Scientist: The target is the sulfur carrier protein ThiS: MDIQVNQQPLSLPERATVADALAAFGARPPFAVAVNGAFVARARHDGHVLNAGDRVDVVRPVTGG

The starting nanobody, numbered sequentially along its chain, is: QVQLVESGGGLVQAGGSLRLSCAASRRTLNINTMAWFRQAPGKEREFVAKIYWSDGSTTYGDSVKGRFTISRDNAEYLVYLQMDSLKPEDTAVYYCAALVLSRESGRLVLYEYWGQGTQVTVSS

Here is the predicted structure of the unmutated complex.
């Protein structure tokens, strides 16, 4: 299946997760993740199965006091 | 083009330990993820453990958490599954799987490879 991570095309096998895509993309903590515009908490990355056409956005979270 | 070979399976009594190994046929692979799955007769394949190559983080299936440990060699050629406190319900064929990263003409591709499996039998 084909998805995008920060607009970079990525082909994955069926049942691959957000965590698999982040590892392939080379995402380095700290970051936040949205799938199709919806935030996905870090605890759910390994459990979130991706679908063809999904858009994954990896962003740096705002840090403040 | 990539072969994964499991070893270390066998017969062991309940409460015992075994260590499984998985070796890739090529040592220049860009491994994304390595995982272990198992399948008992008449059952669906079950996730056991996964290790992400980028940061070494691990995830385990609920039925094995606290008893099994996935690890890798410092040379990154081998993946291990240490199985402690074995139970008869751990009896299954254990499969090694890998997601291997390839860069292909403007995109990334994760290819999935599977080993042939190794039998683990835990007697009571």
């Amino acid at each position: 299946m084909d998805i995008q991570v920060n607009q970079q095309p990525l082909s994955l096998p069926e049942r691959a997760t957000v965590a698999d895509a982040l590892a392939a993309f080379g995402a380095r903590p700290p970051f936040a993740v949205a799938v199709n515009g919806a935030f996905v908490a870090r605890a759910r990355h390994d459990g979130h199965v991706l679908n063809a056409g999904d858009r994954v956005d990896v962003v740096r979270p705002v840090t403040g006091g | 083009q990539v072969q994964l070979v499991e070893s270390g399976g066998g017969l062991v009594q309940a409460g015992g330990s075994l260590r499984l190994s998985c070796a890739a046929s090529r040592r220049t692979l860009n491994i994304n993820t390595m995982a272990w799955f198992r399948q008992a007769p008449g059952k669906e394949r079950e996730f056991v453990a996964k290790i992400y190559w980028s940061d070494g983080s691990t995830t385990y299936g609920d039925s094995v958490k606290g008893r099994f440990t996935i690890s890798r060699d410092n040379a990154e050629y081998l993946v291990y599954l240490q199985m402690d406190s074995l139970k008869p319900e751990d009896t299954a064929v254990y499969y090694c799987a890998a997601l291997v990263l390839s860069r292909e003409s403007g995109r990334l591709v994760l290819y999935e490879y599977w080993g042939q499996g190794t039998q683990v039998t835990v007697s009571s």

Colleague: Every structure and binding outcome here is a prediction from modelling, not a measurement.

Scientist: The first candidate changes the binder's CDR3 loop: leucine 101 to valine, arginine 107 to isoleucine and leucine 108 to isoleucine. What happens?

Colleague: Computed binding goes up, so this becomes the template, the design we build on. Arg107 had a salt bridge to target Asp2 and a hydrogen bond to Ser11. Ile107 gives up both, keeps touching Pro9 and adds Leu10. Ile108 retains the backbone hydrogen bonds to the target strand at Pro9 and Ser11, Val101 still meets target Ala24, and binder Gly106 gains a backbone bond to Gln8. Beta-branched residues favor extended backbones, which may help this strand pairing, but no single replacement can take the credit.

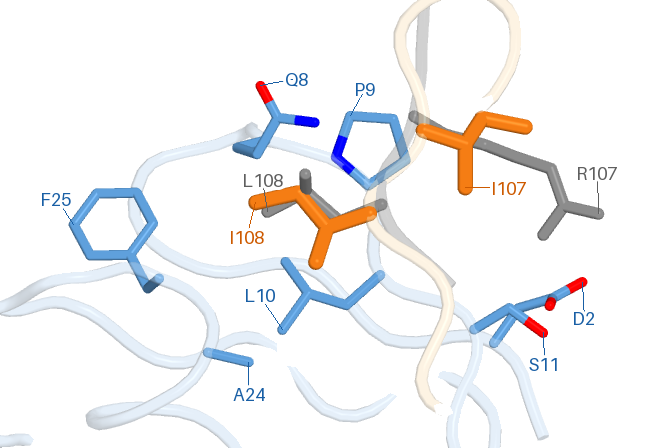
Arginine 107 and leucine 108 to isoleucine near target Gln8 through Ser11, with old side chains gray, new ones orange and target residues blue. Here and below, any dashes link polar atoms that lie close in one sampled model; the description keeps to bonds found in a majority of the models.

Scientist: What about tyrosine 52 to lysine with leucine 99 to isoleucine?

Colleague: Computed binding goes down sharply, and no reliable complex emerges. In CDR2, Tyr52 lies against target Ala19, Asp20 and Asp46, hydrogen-bonding to the last, while CDR3's Leu99 touches Asp20. Lysine might seem suited to those acids, but it lacks the ring's broad packing surface. Either replacement could be responsible.

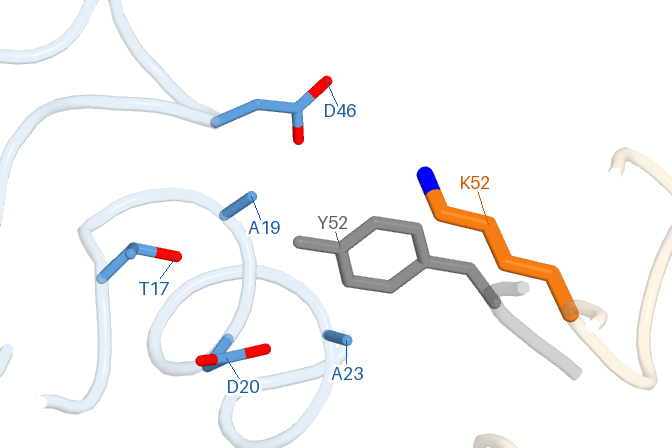
Tyrosine 52 to lysine, near target Ala19, Asp20 and Asp46.

Scientist: And glycine 106 to arginine with leucine 110 to phenylalanine?

Colleague: That is far inferior by the score, with no dependable placement on the target. Gly106 bonds to target Gln8 through the backbone. Leu110, also in CDR3, pairs its backbone with target Ser11 and rests its side chain against Leu12 and Ala24. A rigid ring may not fit between that strand and helix, though the arginine is also a suspect.

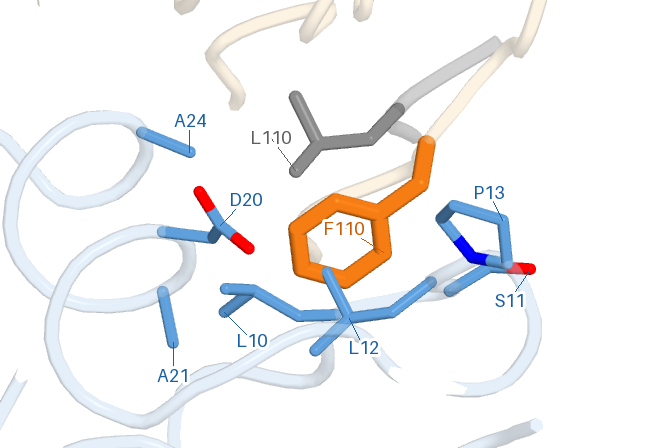
Leucine 110 to phenylalanine, overlaid on the template's pose near target Ser11, Leu12 and Ala24.

Scientist: Suppose leucine 110 to phenylalanine comes with threonine 33 to histidine instead.

Colleague: Again computed binding goes down steeply, and the binding mode is unresolved. The binder's Thr33, in CDR1, only grazes target Asp20. Histidine could crowd that spot, but Phe110 is common to both candidates, which points more toward it.

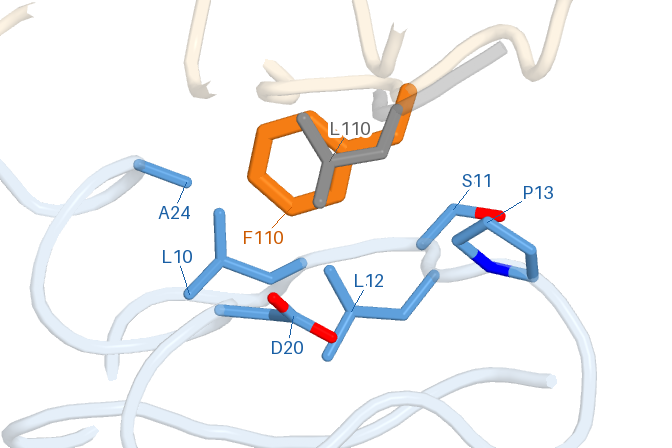
Leucine 110 to phenylalanine, near target Leu12, Asp20 and Ala24.

Scientist: How does glycine 106 to tyrosine fare with isoleucine 108 to histidine?

Colleague: It is much inferior by the score and has no trustworthy pose. Besides its backbone bonds, the template's Ile108 packs against target Gln8 and Leu10. A polar ring may suit that surface poorly, or tyrosine may hinder the loop at 106.

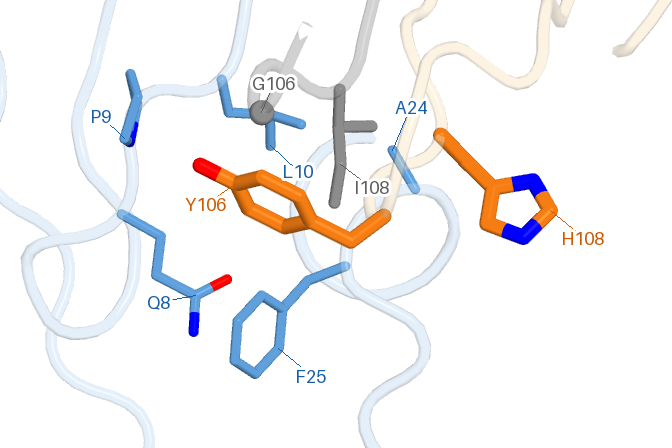
Glycine 106 to tyrosine and isoleucine 108 to histidine, near target Gln8, Pro9 and Leu10.

Scientist: Next is aspartate 55 to serine with glycine 106 to arginine.

Colleague: This pair is superior by the score and becomes the template. Position 55, in CDR2, has no lasting target contact either way, and Arg106 only brushes target Gln8 and Pro9, where glycine made a backbone bond. Contacts don't explain the gain. A more positive binder may suit the target's aspartates. Since arginine is tolerated here, Phe110 looks the likelier problem in their earlier pairing.

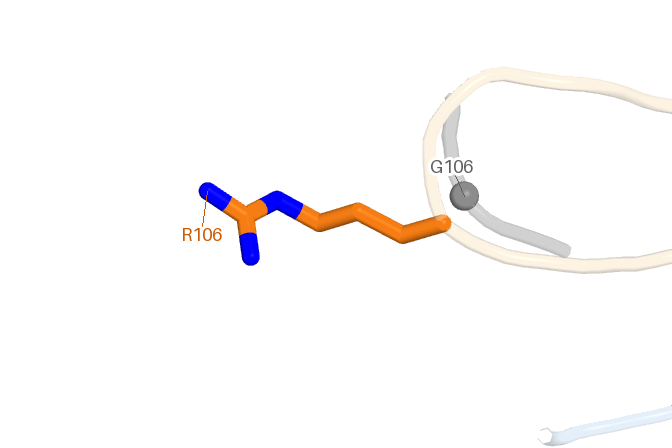
Glycine 106 to arginine, with no target residue close enough to be drawn.

Scientist: What follows from asparagine 32 to aspartate plus tyrosine 52 to asparagine?

Colleague: A large drop in computed binding, with no convincing complex. CDR1's Asn32 hydrogen-bonds to the target backbone at Asp20 and Ala24. Aspartate cannot donate to backbone carbonyls as an amide can, and it brings negative charge near Asp20. The other replacement removes the binder's ring from the same helix, so both may cost something.

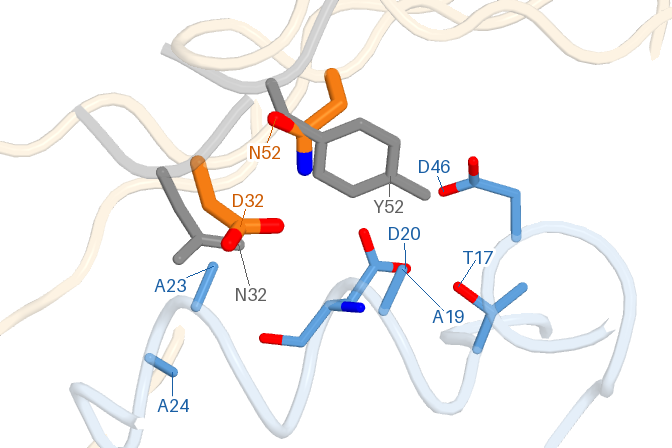
Asparagine 32 to aspartate and tyrosine 52 to asparagine, near target Asp20, Ala24 and Asp46.

Scientist: And tyrosine 52 to asparagine alongside leucine 110 to tyrosine?

Colleague: Computed binding goes down a long way, leaving the pose uncertain. The template's Leu110 touches target Leu12, Asp20 and Ala24, and another aromatic may be too bulky there. With the binder's Tyr52 also gone, the effects can't be separated.

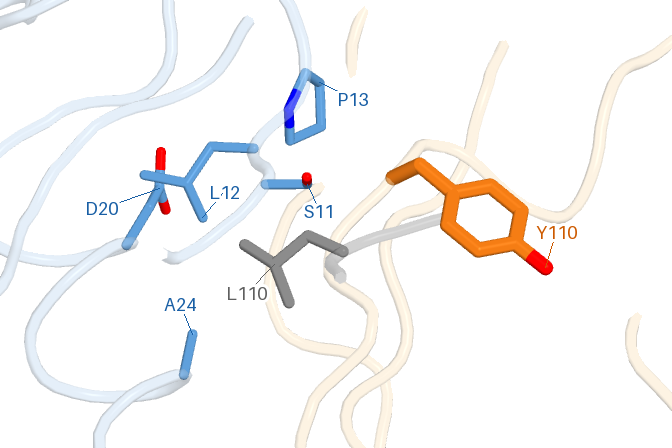
Leucine 110 to tyrosine, near target Leu12, Asp20 and Ala24.

Scientist: Take leucine 99 to phenylalanine with isoleucine 107 to histidine.

Colleague: The candidate is inferior by the score. Phe99 touches target Pro13 where leucine touched Asp20. His107 keeps Pro9 and Leu10 and hydrogen-bonds to Ser11. Elsewhere, binder Tyr52 trades Asp46 for Ala23, Leu110 trades Ala24 for Pro13, and Ile108 reaches Phe25. The interface seems to shift, and the new contacts evidently don't compensate.

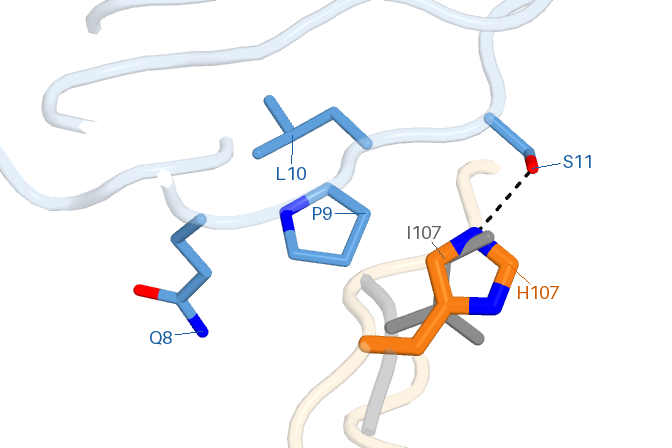
Isoleucine 107 to histidine, near target Pro9, Leu10 and Ser11.

Scientist: How about tyrosine 52 to aspartate and isoleucine 107 to valine?

Colleague: Computed binding goes down. Asp52 merely skims target Ala23, losing tyrosine's packing and its hydrogen bond to Asp46. The shorter Val107 keeps target Pro9 and Leu10 but no longer reaches Ser11. The loss at 52 looks larger, and an acid probably sits badly near the target's aspartates.

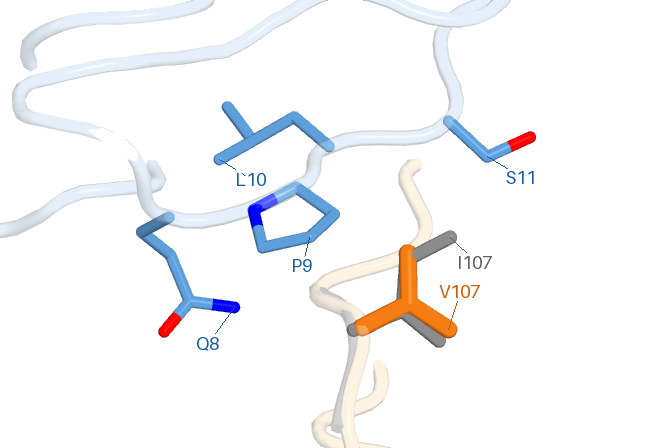
Isoleucine 107 to valine, near target Pro9, Leu10 and Ser11.

Scientist: Now leucine 99 to tryptophan, valine 101 to leucine and glutamate 112 to aspartate.

Colleague: By the score, this is far inferior. Trp99 keeps target Asp20 and adds Pro13 and Ala16, while Leu101 still touches Ala24 and CDR3's Asp112 still touches Pro13. However, binder Asn32 loses its bond to the Asp20 backbone, and Lys50 and Tyr52 lose their polar links to Asp46. The large ring may nudge the binder out of position, so extra packing need not mean a better fit.

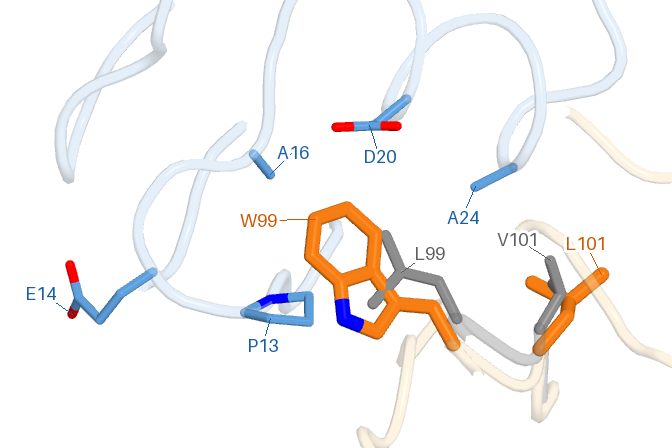
Leucine 99 to tryptophan and valine 101 to leucine, near target Pro13, Ala16, Asp20 and Ala24.

Scientist: What of threonine 33 to isoleucine, leucine 110 to methionine and glutamate 112 to asparagine?

Colleague: Computed binding goes down heavily, with no reliable pose. These replacements alter a light touch on target Asp20, the packing between Leu12 and Ala24, and a contact with Pro13, respectively. Flexible methionine may fill the space less snugly than branched leucine, but any of them could matter.

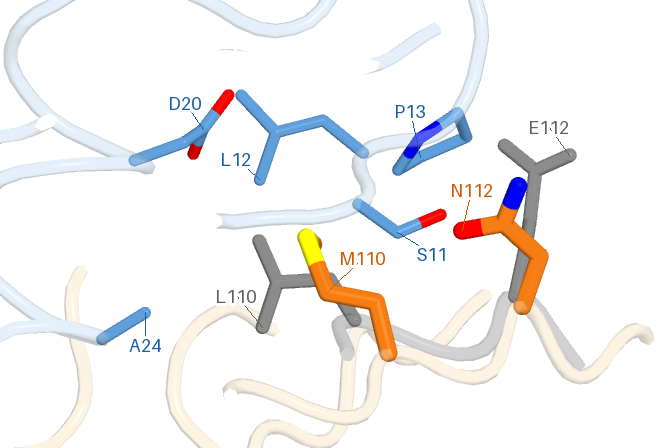
Leucine 110 to methionine and glutamate 112 to asparagine, overlaid on the template's pose near target Leu12, Pro13 and Ala24.

Scientist: And threonine 33 to serine with serine 105 to arginine?

Colleague: Computed binding goes up, making this the template. Ser33 grazes target Asp20 as threonine did, and CDR3 position 105 has no persistent contact before or after. Binder Tyr52 picks up Ala23, yet Asn32 stops packing against Ala24, and Lys50 and Tyr52 lose their bonds to Asp46. Those bonds therefore look dispensable, and their loss alone is unlikely to explain the earlier drops. The contacts leave this gain unexplained, though added positive charge may help.

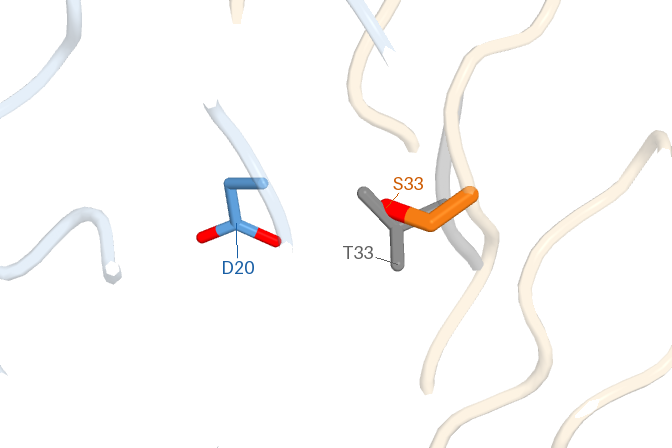
Threonine 33 to serine, near target Asp20.

Scientist: Consider isoleucine 108 to threonine with valine 109 to tyrosine.

Colleague: It proves much inferior by the score, without a credible complex. Both positions lie in the binder segment that pairs with the target strand, Ile108 against Gln8 and Leu10, and Val109 against Ser11. Threonine keeps the branching but sheds hydrophobic surface, while tyrosine adds bulk. Either might unsettle the pairing.

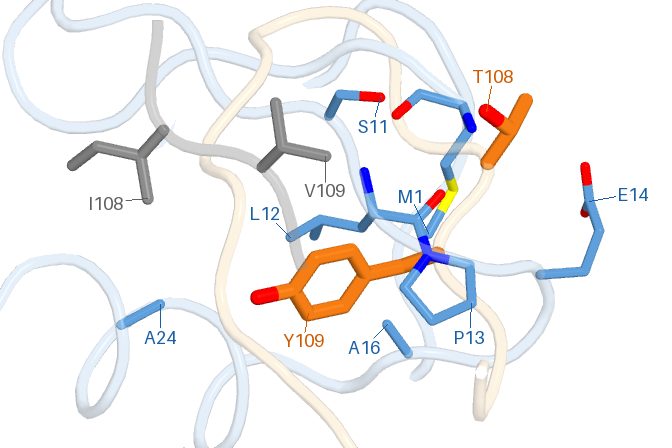
Isoleucine 108 to threonine and valine 109 to tyrosine, overlaid on the template's pose near target Ser11, Leu12 and Pro13.

Scientist: What about serine 33 to arginine, arginine 106 to phenylalanine and leucine 110 to serine?

Colleague: Computed binding goes down markedly, and the placement is uncertain. Serine is probably too small and polar to cover target Leu12 and Ala24 as leucine does. The candidate also puts a long side chain near target Asp20 and removes the charge at binder 106, whose backbone bonds to Gln8 in this template, so the blame may be shared.

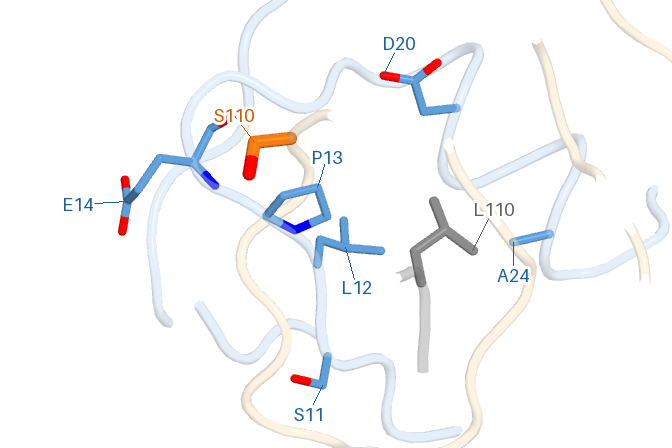
Leucine 110 to serine, overlaid on the template's pose near target Leu12, Asp20 and Ala24.

Scientist: Then leucine 99 to methionine, isoleucine 107 to tryptophan and valine 109 to leucine?

Colleague: The result is far inferior by the score, with no settled binding mode. The original residues touch target Asp20, Pro9 with Leu10, and Ser11, respectively. All the replacements are hydrophobic, so shape may be the issue, particularly the loss of beta-branching along the paired strand.

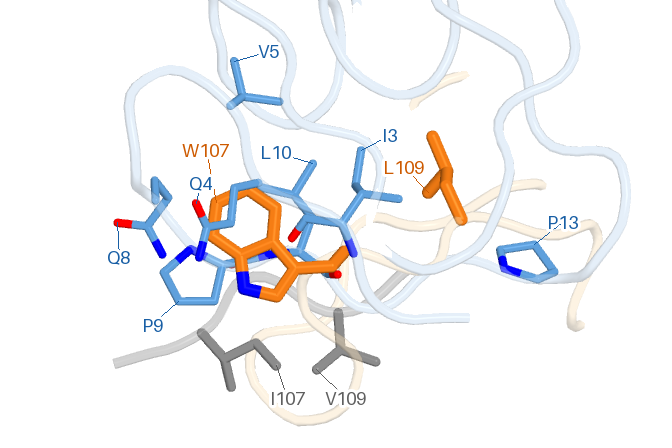
Isoleucine 107 to tryptophan and valine 109 to leucine, overlaid on the template's pose near target Gln8, Pro9 and Leu10.

Scientist: And asparagine 32 to aspartate, tyrosine 52 to phenylalanine and valine 109 to leucine?

Colleague: Computed binding goes down greatly, and no dependable pose remains. The template's Tyr52 now hydrogen-bonds to target Asp20, and phenylalanine keeps the ring but lacks the hydroxyl. Binder Asn32's bond to the Ala24 backbone is also at risk. Asp32 and Leu109 each appeared in another poor candidate, so this doesn't isolate the hydroxyl's value.

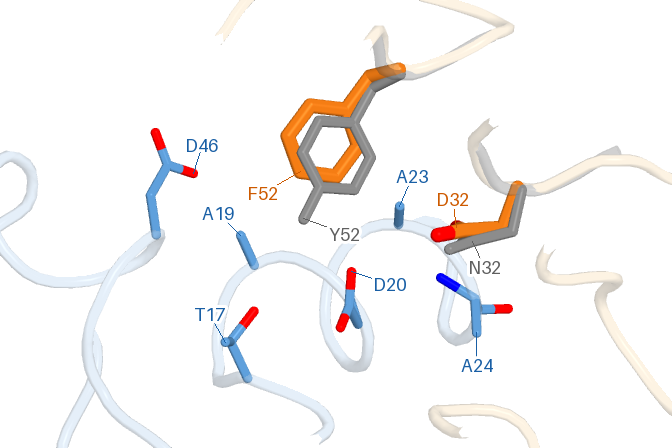
Asparagine 32 to aspartate and tyrosine 52 to phenylalanine, near target Asp20, Ala23 and Ala24.

Scientist: Which design comes out best overall?

Colleague: The current template, which is far superior to the start by the score and has a confidently predicted interface. It carries Ser33, Ser55, Val101, Arg105, Arg106, Ile107 and Ile108: QVQLVESGGGLVQAGGSLRLSCAASRRTLNINSMAWFRQAPGKEREFVAKIYWSSGSTTYGDSVKGRFTISRDNAEYLVYLQMDSLKPEDTAVYYCAALVVSRERRIIVLYEYWGQGTQVTVSS

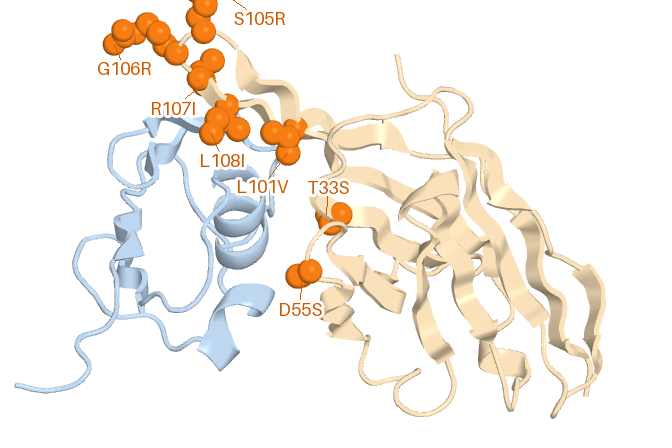
The final complex, with the target pale blue, the binder pale orange and side chains that differ from the start as orange spheres.

Scientist: So what does this target want from a binder?

Colleague: The predictions favor a CDR3 that pairs with the target's Gln8 to Leu12 strand through the backbones of binder 108 and 110. Medium-sized, branched hydrophobic residues suit that stretch: Ile107, Ile108, Val109 and Leu110. Leu110 also reaches the target helix, and every candidate replacing it loses a reliable pose, although none changes it alone.

Along that helix, they favor the binder's Tyr52 against target Ala19, Asp20 and Ala23, Lys50 in a salt bridge with Asp20, and hydrogen-bond donors such as Asn32 and Arg103 at the Ala24 backbone. Leu99 and Val101 supply modest packing, Glu112 touches target Pro13, and a small residue suits binder 33. Extra positive charge at the periphery may help, while bonds to target Asp2 and Asp46 appear optional.

The predictions argue against aromatic bulk at binder 99 and 107 through 110, polar residues at 108 and 110, and acids at 32 and 52. Since replacements always come in groups, each of these preferences remains an inference.